The target is NrdH-redoxin from Bacillaceae.

Target sequence: MEPVLFFTQPGCPPCAYAKNYFDEHNIPYTLKDIQKDAKAKKILMTKYDSYSTPTFVIGDQVIIGFNQERIMELLNIRD

Starting nanobody, numbered sequentially along the chain: QVQLQESGGGLVQAGGSLRLSCAASGRTIGFYAIGWFRQAPGKEREFVATVYVSDGSTVYADFVKGRFTLSRDNAKNMVYLQMNSLKPEDTAVYYCGASVAYGDLPRERLYGYWGQGTQVTVSS

Here is the predicted structure of the unmutated complex.
């Protein structure tokens, strides 16, 4: 399974929704809280050109927002 | 699959009104906001208005100035943009977009799903 980098922050309803989805489907991910981790926030903005959460990095693809169909396609998952 | 379909565009005289509709189908439960953007020939797509799915609150671009009203019908997964006091500069293709990201909703990059667009033409 492709490793998933999951950028999040507190008070982000779509982040909470995405995390619950990943947990319920046993999808492994590395969580980066951009409020608690200033280096993660800088990487998100500079390397991935994103100013929003959730943002997912899967292989070479950057997915801004929980686009469930696109993420499942990249992870080769059927729901 | 998620699909967004706009309708209600057309030709109208300055000062007139149009009501645009955006029908959302498929898996819509994860949408954070549904909004409208527009693009005139030779211009960048610009934000018009968006509505938060959770509580129905709205955000409007400054140029709207109370002329447009965004509303929704949750039972039908429909979002409506009532456009009044139309001006020739409102002429554009209007696109419906759905956001699944938290952030600055006027930014088009937050919207991961888009319709095909509907033409609005306002004659003088």
């Amino acid at each position: 399974m492709e490793p998933v980098l999951f950028f999040t922050q507190p008070g982000c309803p779509p982040c909470a929704y995405a995390k619950n989805y990943f947990d319920e489907h046993n999808i492994p991910y590395t969580l980066k809280d951009i409020q608690k981790d200033a280096k993660a926030k800088k990487i998100l903005m500079t390397k991935y050109d994103s100013y929003s959460t959730p943002t997912f990095v899967i292989g070479d693809q950057v997915i801004i927002g929980f686009n469930q169909e696109r993420i499942m396609e990249l992870l080769n998952i059927r729901d | 699959q998620v699909q967004l379909q706009e309708s209600g565009g057309g030709l109208v005289q300055a000062g007139g009104s149009l009501r645009l509709s955006c029908a959302a189908s498929g898996r819509t439960i994860g949408f954070y906001a549904i909004g409208w953007f527009r693009q005139a020939p030779g211009k960048e797509r610009e934000f018009v208005a968006t509505v938060y799915v959770s509580d129905g609150s709205t955000v409007y671009a400054d140029f709207v100035k109370g002329r447009f009203t965004l509303s929704r019908d949750n039972a039908k997964n429909m979002v409506y943009l009532q456009m009044n006091s139309l001006k020739p500069e409102d002429t554009a293709v209007y696109y419906c977009g759905a956001s699944v990201a938290y952030g600055d909703l006027p930014r088009e990059r937050l919207y991961g799903y888009w319709g095909q667009g509907t033409q609005v033409t306002v004659s003088s």

The structures and binding effects described here are all computed, and none has been measured.

The first step changes the binder's glycine 30 to aspartate, valine 53 to alanine, valine 100 to methionine and aspartate 104 to glycine. So edited, it is predicted to bind much more strongly. The starting nanobody has no reliable docked position, whereas this variant settles onto the target. In CDR3, Met100 lies against the target's Pro14, Tyr17 and Phe66 and forms a main-chain hydrogen bond with Phe66, while Gly104 bonds similarly to the target's Tyr51. Asp30 in CDR1 and Ala53 in CDR2 make no lasting contact. A flexible, nonpolar methionine plausibly suits that patch of rings, although no substitution is tested alone. The variant becomes the parent sequence.

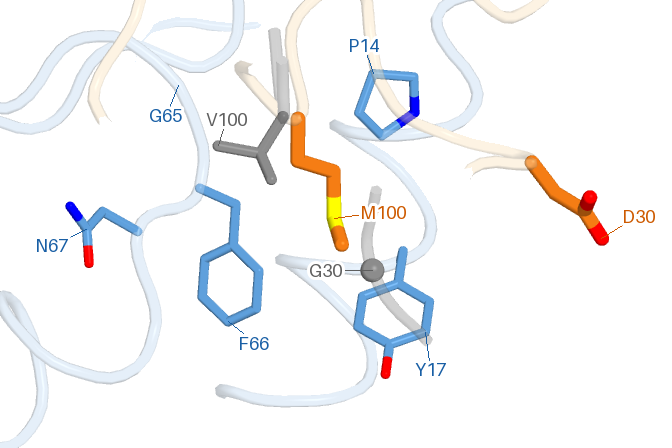
Valine 100 to methionine and glycine 30 to aspartate near target Pro14, Tyr17 and Phe66, with old side chains gray, new ones orange and target residues blue. The close-ups each come from a single predicted structure, whose polar contacts are dashed; the discussion ignores those that don't recur across predictions.

The next step takes serine 99 to glutamine and methionine 100 to valine. Compared with the parent sequence, this binder shows a large loss of predicted affinity. Val100 keeps the main-chain bond but rests on the target's Gly65 and Phe66, giving up Pro14 and Tyr17, which Gln99 only grazes. The binder shifts: Tyr32, Ala33 and Tyr52 come into contact, while Arg27, Phe31 and Leu105 lose contacts. Valine may be too short to span the patch. The parent sequence is retained.

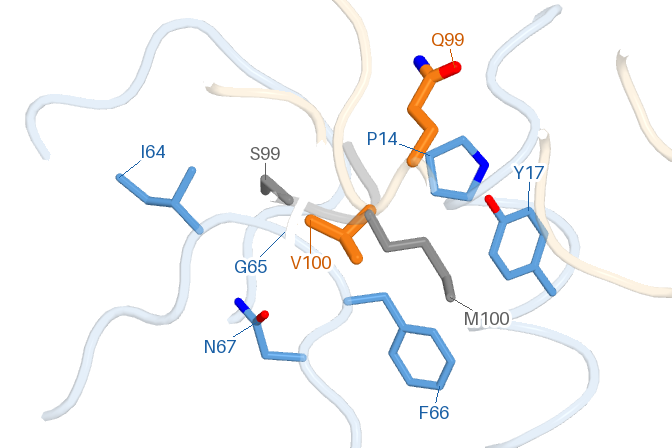
Methionine 100 to valine and serine 99 to glutamine, with target Pro14, Tyr17, Gly65 and Phe66.

With alanine 101 to leucine, tyrosine 102 to serine, glycine 103 to tyrosine and tyrosine 113 to asparagine, predicted binding goes down. Ser102 preserves a main-chain bond to the target's Thr53 but lacks the ring that covered Gln9, Cys12, Pro13 and Pro14. Asn113 loses the hydrogen bond and packing that tyrosine had with the target's Asn67. Tyr103 gains contact with the target's Gln9, and Leu101, like alanine, only skims the surface. The lost aromatic contacts are a likely cost, and the variant is dropped.

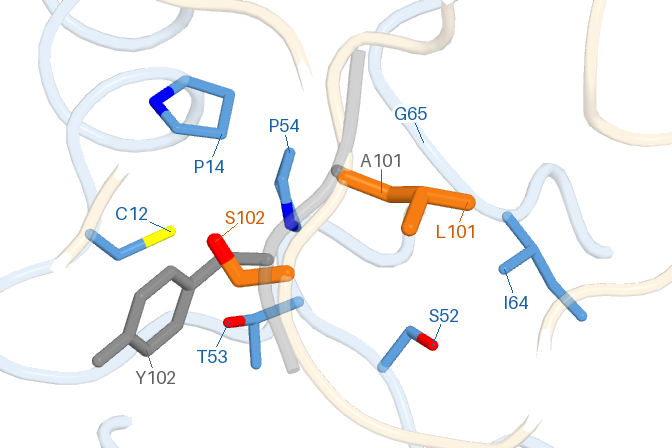
Tyrosine 102 to serine and alanine 101 to leucine, with target Cys12, Pro14, Thr53 and Pro54.

The mutant combining phenylalanine 31 to tyrosine, methionine 100 to tyrosine, glycine 103 to phenylalanine and glycine 112 to aspartate looks like a major setback in the prediction. No dependable complex emerges. In the parent sequence, Phe31 and Met100 share the target's surface around Pro13, Pro14 and Tyr17, and Gly103 bonds through its backbone to the target's Ser52. Added bulk could crowd these sites, but the cause cannot be isolated. Nothing is carried forward.

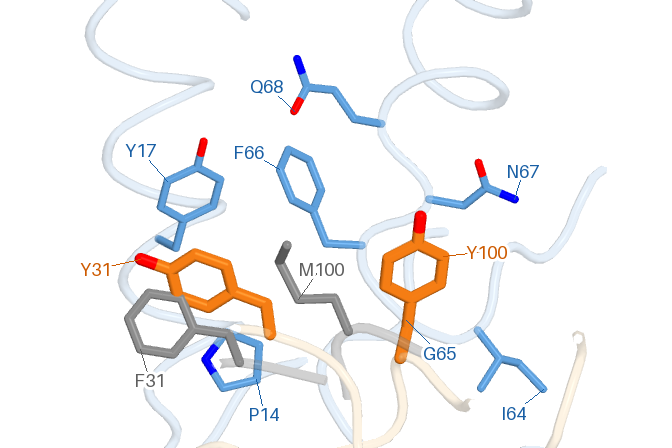
Methionine 100 to tyrosine and phenylalanine 31 to tyrosine, with target Pro14, Tyr17 and Phe66.

Binding is next modelled for serine 99 to tyrosine with alanine 101 to glutamate, a pair that hurts it badly. The binder cannot be placed with confidence. Both original residues are small and lightly touch the target, Ser99 at Ile64 and Gly65, and Ala101 near Pro14 and Ser52 to Pro54. A large ring or a carboxylate may be hard to accommodate so close to this uncharged surface. The parent sequence stands.

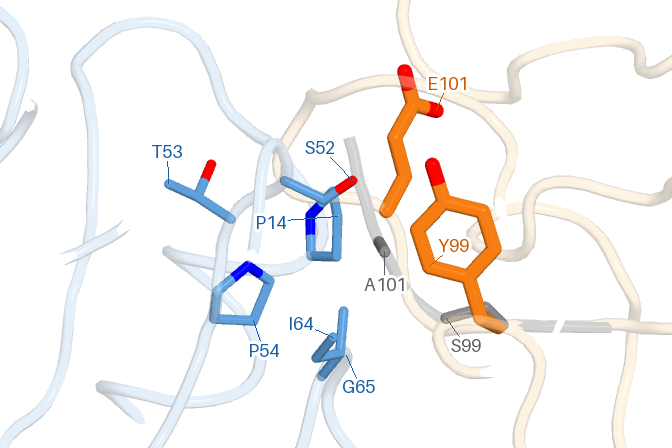
Alanine 101 to glutamate and serine 99 to tyrosine, laid onto the earlier design's pose beside target Pro14, Thr53, Pro54 and Ile64.

If leucine 105 is changed to asparagine and arginine 109 to lysine, the binder is expected to bind less strongly. Leu105 lay against the target's Tyr51. Arg109 formed a salt bridge with the target's Asp49, hydrogen-bonded to the backbone of Tyr48 and Asp49, and leaned on Ile64. Neither replacement holds a steady contact, and the binder's Arg107 also loses contacts nearby. Lysine keeps the charge, so the reach and broad hydrogen-bonding group of arginine may be what matters. Both substitutions are discarded.

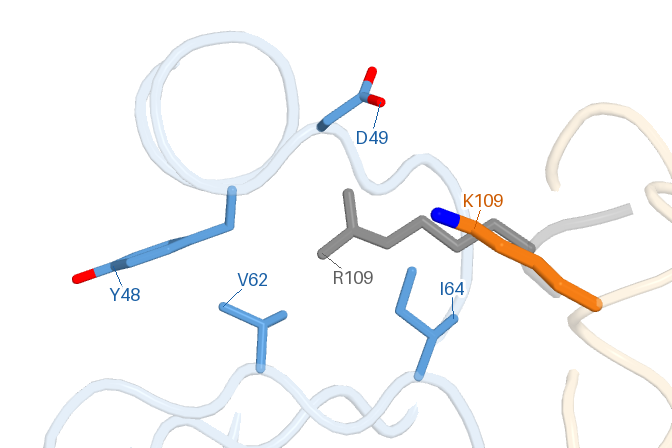
Arginine 109 to lysine, with target Tyr48, Asp49 and Ile64.

Relative to the parent sequence, a binder carrying arginine 27 to tyrosine and leucine 110 to isoleucine shows lower predicted affinity. Tyr27 merely brushes the target's Gln68, to which arginine was hydrogen-bonded. Ile110 sits more firmly on the target's Ile64 than leucine did, but the binder's Phe31 loses target Tyr17 and its Leu105 loses target Tyr51. The local gain apparently fails to offset these losses, and the pair is not kept.

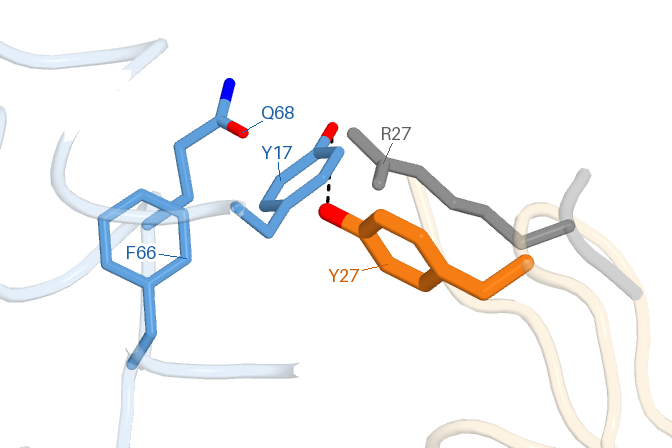
Arginine 27 to tyrosine, with the old binder laid onto the new pose near target Tyr17, Phe66 and Gln68.

When methionine 100 goes to tyrosine and arginine 109 to serine, computed binding falls sharply. No reliable arrangement is found. Serine cannot reproduce the salt bridge to the target's Asp49, and a rigid, hydroxyl-bearing ring may fit poorly where methionine bends among the target's Pro14, Tyr17 and Phe66. Either could be responsible, and the parent sequence is unchanged.

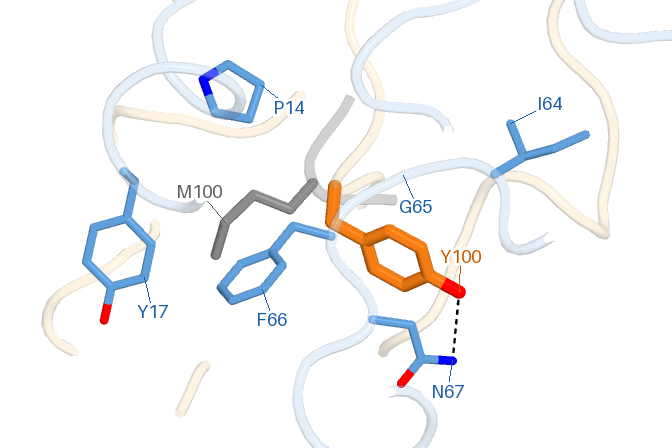
Methionine 100 to tyrosine, with target Pro14, Tyr17 and Phe66.

The mutant with leucine 110 to glutamate and glycine 112 to aspartate looks like an improvement in predicted binding. Glu110 rests on the target's Ile64, presumably through its methylene groups, where leucine made only glancing contact. Asp112 packs against the target's Asn67 and hydrogen-bonds to it, a natural pairing of carboxylate and amide that glycine could not offer. The binder's Tyr113 gives up its own bond to that residue, Arg27 releases target Gln68, and Arg109 leaves target Ile64. The exchange appears favorable overall, and this variant becomes the parent sequence.

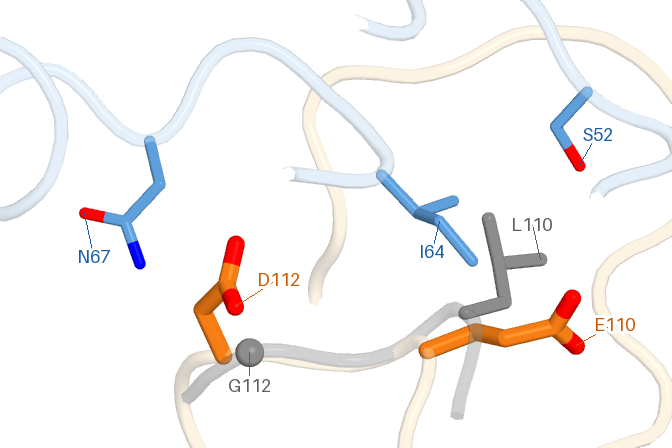
Leucine 110 to glutamate and glycine 112 to aspartate, with target Ser52, Ile64 and Asn67.

Arginine 27 to glutamine, methionine 100 to phenylalanine, glycine 103 to tyrosine and leucine 105 to glutamate are evaluated together, and greatly weaken predicted binding. The complex no longer takes a trustworthy shape. The step replaces an arginine that now bonds to the target's Tyr17, enlarges positions 100 and 103, and adds negative charge near the target's Ser52. Their effects cannot be separated, and all are dropped.

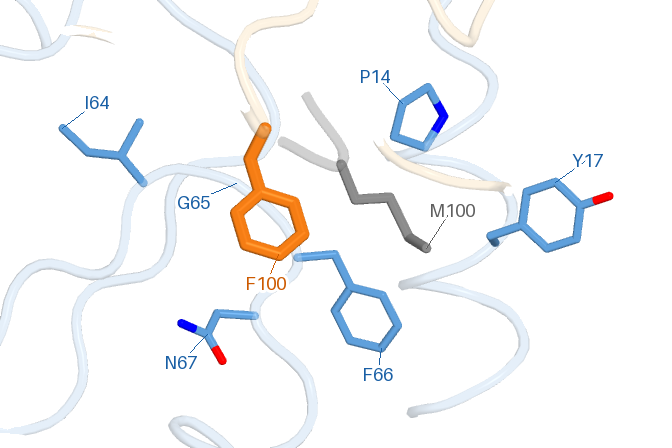
Methionine 100 to phenylalanine, with target Pro14, Tyr17, Gly65 and Phe66.

If the binder receives serine 54 to threonine and arginine 107 to tyrosine, it is predicted to bind more weakly. Thr54 in CDR2 touches the target's Pro13 just as serine did. Tyr107, however, makes no steady contact, whereas arginine formed a salt bridge with the target's Asp49 and bonded to its backbone. Losing this charge pairing is the likelier explanation. The parent sequence is kept.

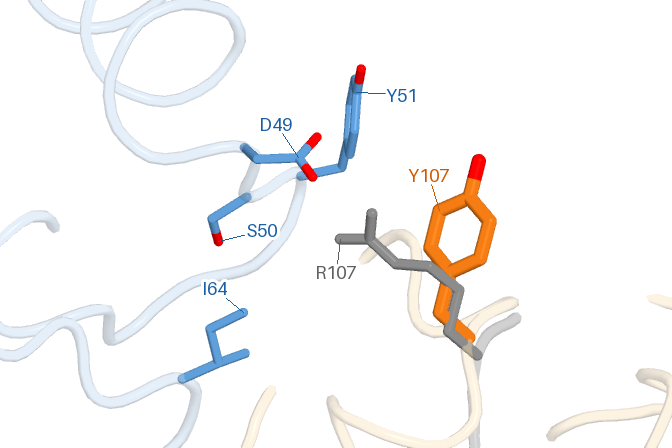
Arginine 107 to tyrosine, with target Asp49, Ser50 and Tyr51.

Against the parent sequence, the binder with phenylalanine 31 to leucine and glutamate 110 to alanine loses predicted affinity. Leu31 still meets the target's Pro13 and Tyr17, though an aliphatic group may cover these rings less well than phenylalanine does. Ala110 scarcely reaches the target's Ile64, and the binder's Arg109 moves back against that residue. Either smaller side chain could account for the decline, and neither is adopted.

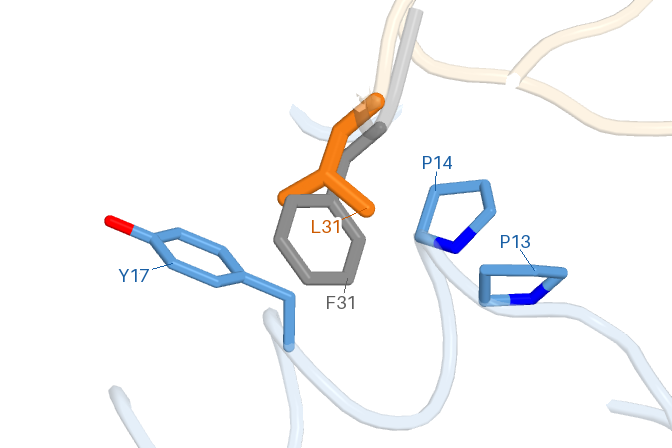
Phenylalanine 31 to leucine, with target Pro13, Pro14 and Tyr17.

With arginine 27 to tyrosine, phenylalanine 31 to tyrosine, alanine 53 to threonine and tyrosine 102 to phenylalanine, modelled binding drops steeply. No convincing docking remains. Arg27 and Phe31 both engaged the target's Tyr17, Tyr102 covered its Gln9, Cys12 and Pro14, and Ala53 had no steady partner. Both variants containing Tyr31 fail to dock, which casts suspicion on the added hydroxyl, but each carries other changes. The parent sequence stays.

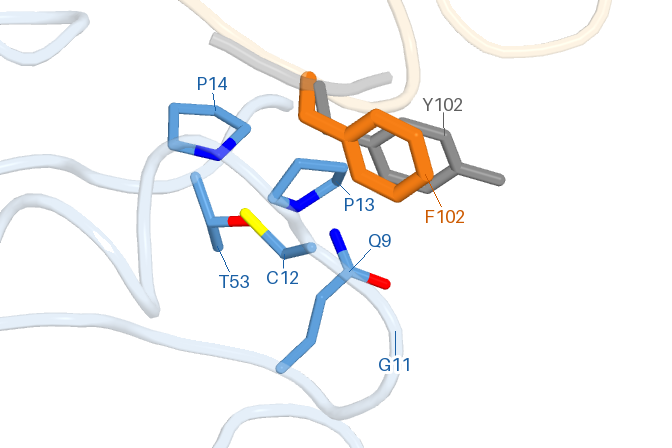
Tyrosine 102 to phenylalanine, with target Gln9, Cys12, Pro14 and Thr53.

The mutant bearing aspartate 112 to proline and tyrosine 113 to leucine looks like a setback for predicted binding. Pro112 abandons the target's Asn67 and only grazes Ile64, while position 113 has no stable contact before or after. The binder's Gln1 picks up Asn67, but Ser54, Gly103 and Glu110 lose their contacts. Proline removes the carboxylate and constrains the backbone, which may disturb the rest of CDR3. The variant is set aside.

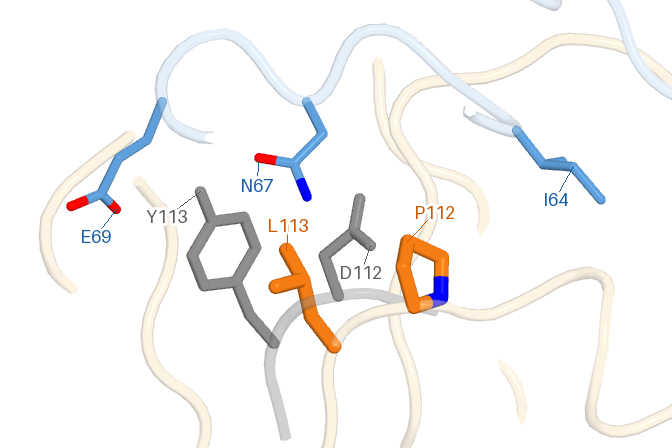
Aspartate 112 to proline and tyrosine 113 to leucine, with target Ile64, Asn67 and Glu69.

Binding is computed for glycine 104 to threonine with arginine 109 to tyrosine, and the pair impairs it. Thr104 makes a main-chain bond to the target's Tyr51, which glycine only brushes in the current parent sequence. Tyr109 hydrogen-bonds to the target's Asp49 but cannot form a salt bridge. The binder's Tyr102 also loses target Cys12, and Gly103 loses target Ser52. A neutral donor seems an incomplete substitute for arginine, and neither change is retained.

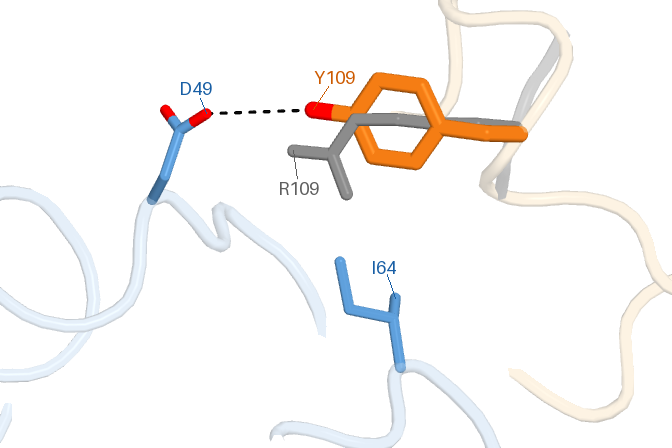
Arginine 109 to tyrosine, with target Asp49 and Ile64.

If methionine 100 becomes phenylalanine and glutamate 110 becomes glycine, the binder is expected to hold the target less tightly. Phe100 reproduces methionine's contacts with the target's Pro14, Tyr17 and Phe66, including the main-chain bond, so a ring can be accommodated here. Gly110 has no side chain to lay on the target's Ile64. That is the visible loss, although a subtler misfit of phenylalanine is possible. The parent sequence remains in place.

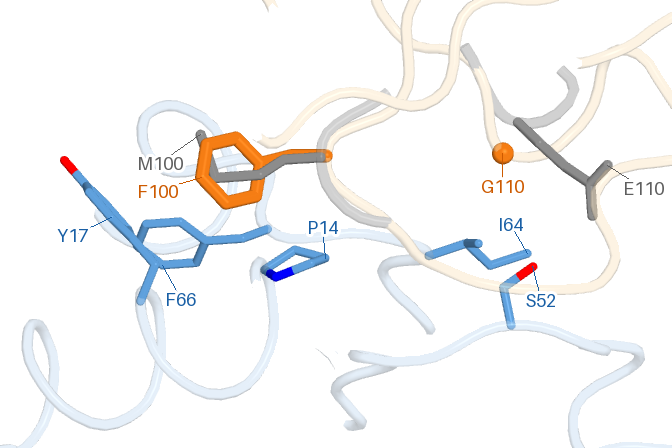
Methionine 100 to phenylalanine and glutamate 110 to glycine, with target Pro14, Tyr17, Ile64 and Phe66.

In comparison with the parent sequence, the binder carrying methionine 100 to phenylalanine and glycine 103 to alanine shows a large fall in predicted affinity. Phe100 again keeps methionine's partners, and Ala103 still bonds through its backbone to the target's Ser52, so the contacts do not explain the result. The fall exceeds that of the preceding step, which also contains Phe100, suggesting that position 103 may need the conformational freedom of glycine. The variant is rejected.

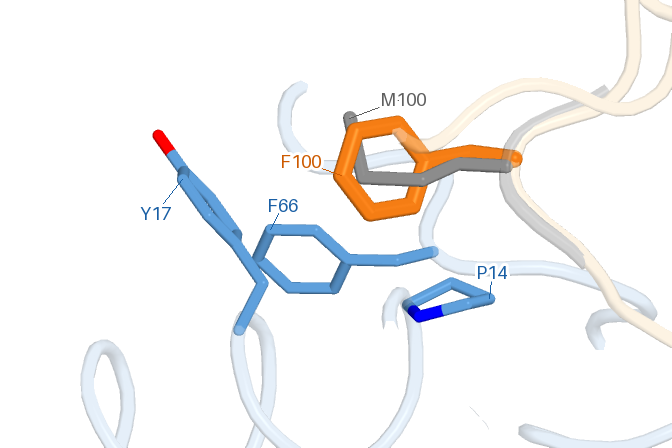
Methionine 100 to phenylalanine, with target Pro14, Tyr17 and Phe66.

With threonine 28 to serine in CDR1 and proline 106 to arginine in CDR3, predicted binding goes up. Neither position has a steady contact with the target before or after, so direct contacts offer no explanation. Releasing the proline could let CDR3 settle differently, and added positive charge could complement the target's Asp49, but both ideas are conjecture. These substitutions are carried forward.

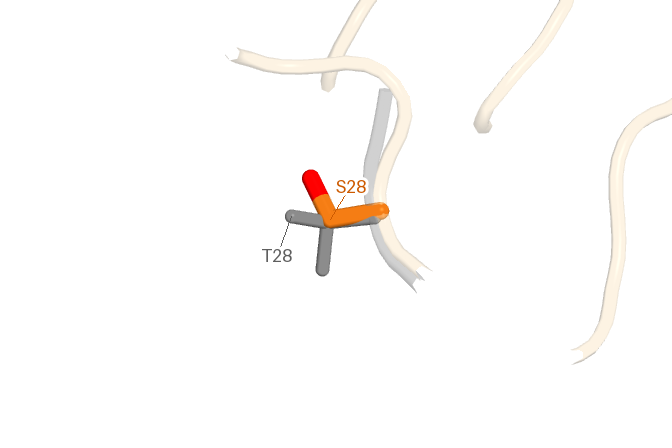
Threonine 28 to serine, with no target residue close enough to be drawn.

This last variant is the best design of the series, with predicted binding far above that of the starting nanobody and a confidently modelled interface. It differs from the start by Ser28, Asp30, Ala53, Met100, Gly104, Arg106, Glu110 and Asp112.

Final sequence: QVQLQESGGGLVQAGGSLRLSCAASGRSIDFYAIGWFRQAPGKEREFVATVYASDGSTVYADFVKGRFTLSRDNAKNMVYLQMNSLKPEDTAVYYCGASMAYGGLRREREYDYWGQGTQVTVSS

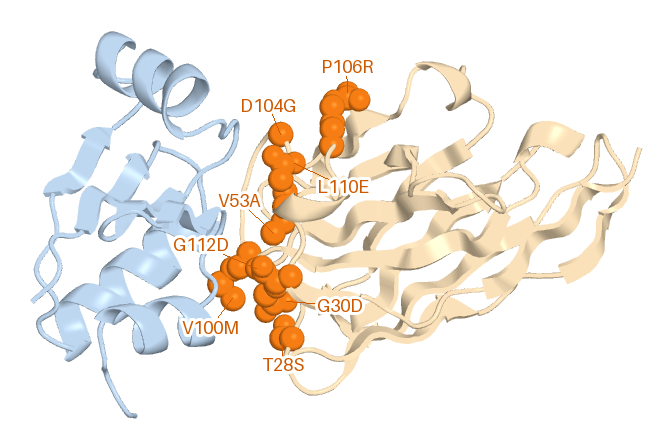
The whole final complex, with the target pale blue, the binder pale orange and side chains that differ from the start as orange spheres.

The predictions favor a binder whose CDR3 combines nonpolar packing with backbone hydrogen bonds. The target's Pro13, Pro14, Tyr17 and Phe66 are best served by a flexible methionine at binder position 100 and a phenylalanine at 31, flanked by Arg27 on target Tyr17 and Ser54 on target Pro13. The binder's Tyr102 covers target Gln9 and Cys12. The main chain at 100, 102, 103 and 104 bonds to the target's Phe66, Thr53, Ser52 and Tyr51 respectively, with small residues preferred at 99, 101, 103 and 104. The target's Asp49 calls for arginines at 107 and 109, its Ile64 is matched by glutamate at 110, and its Asn67 by aspartate at 112.

The predictions disfavor valine or aromatic rings at 100, tyrosine at 31, any enlargement of Gly103, shortening of Glu110, proline at 112 and replacement of the arginines facing the target's Asp49. Because every step changes several residues at once, these preferences are inferences, firmest where different variants point the same way.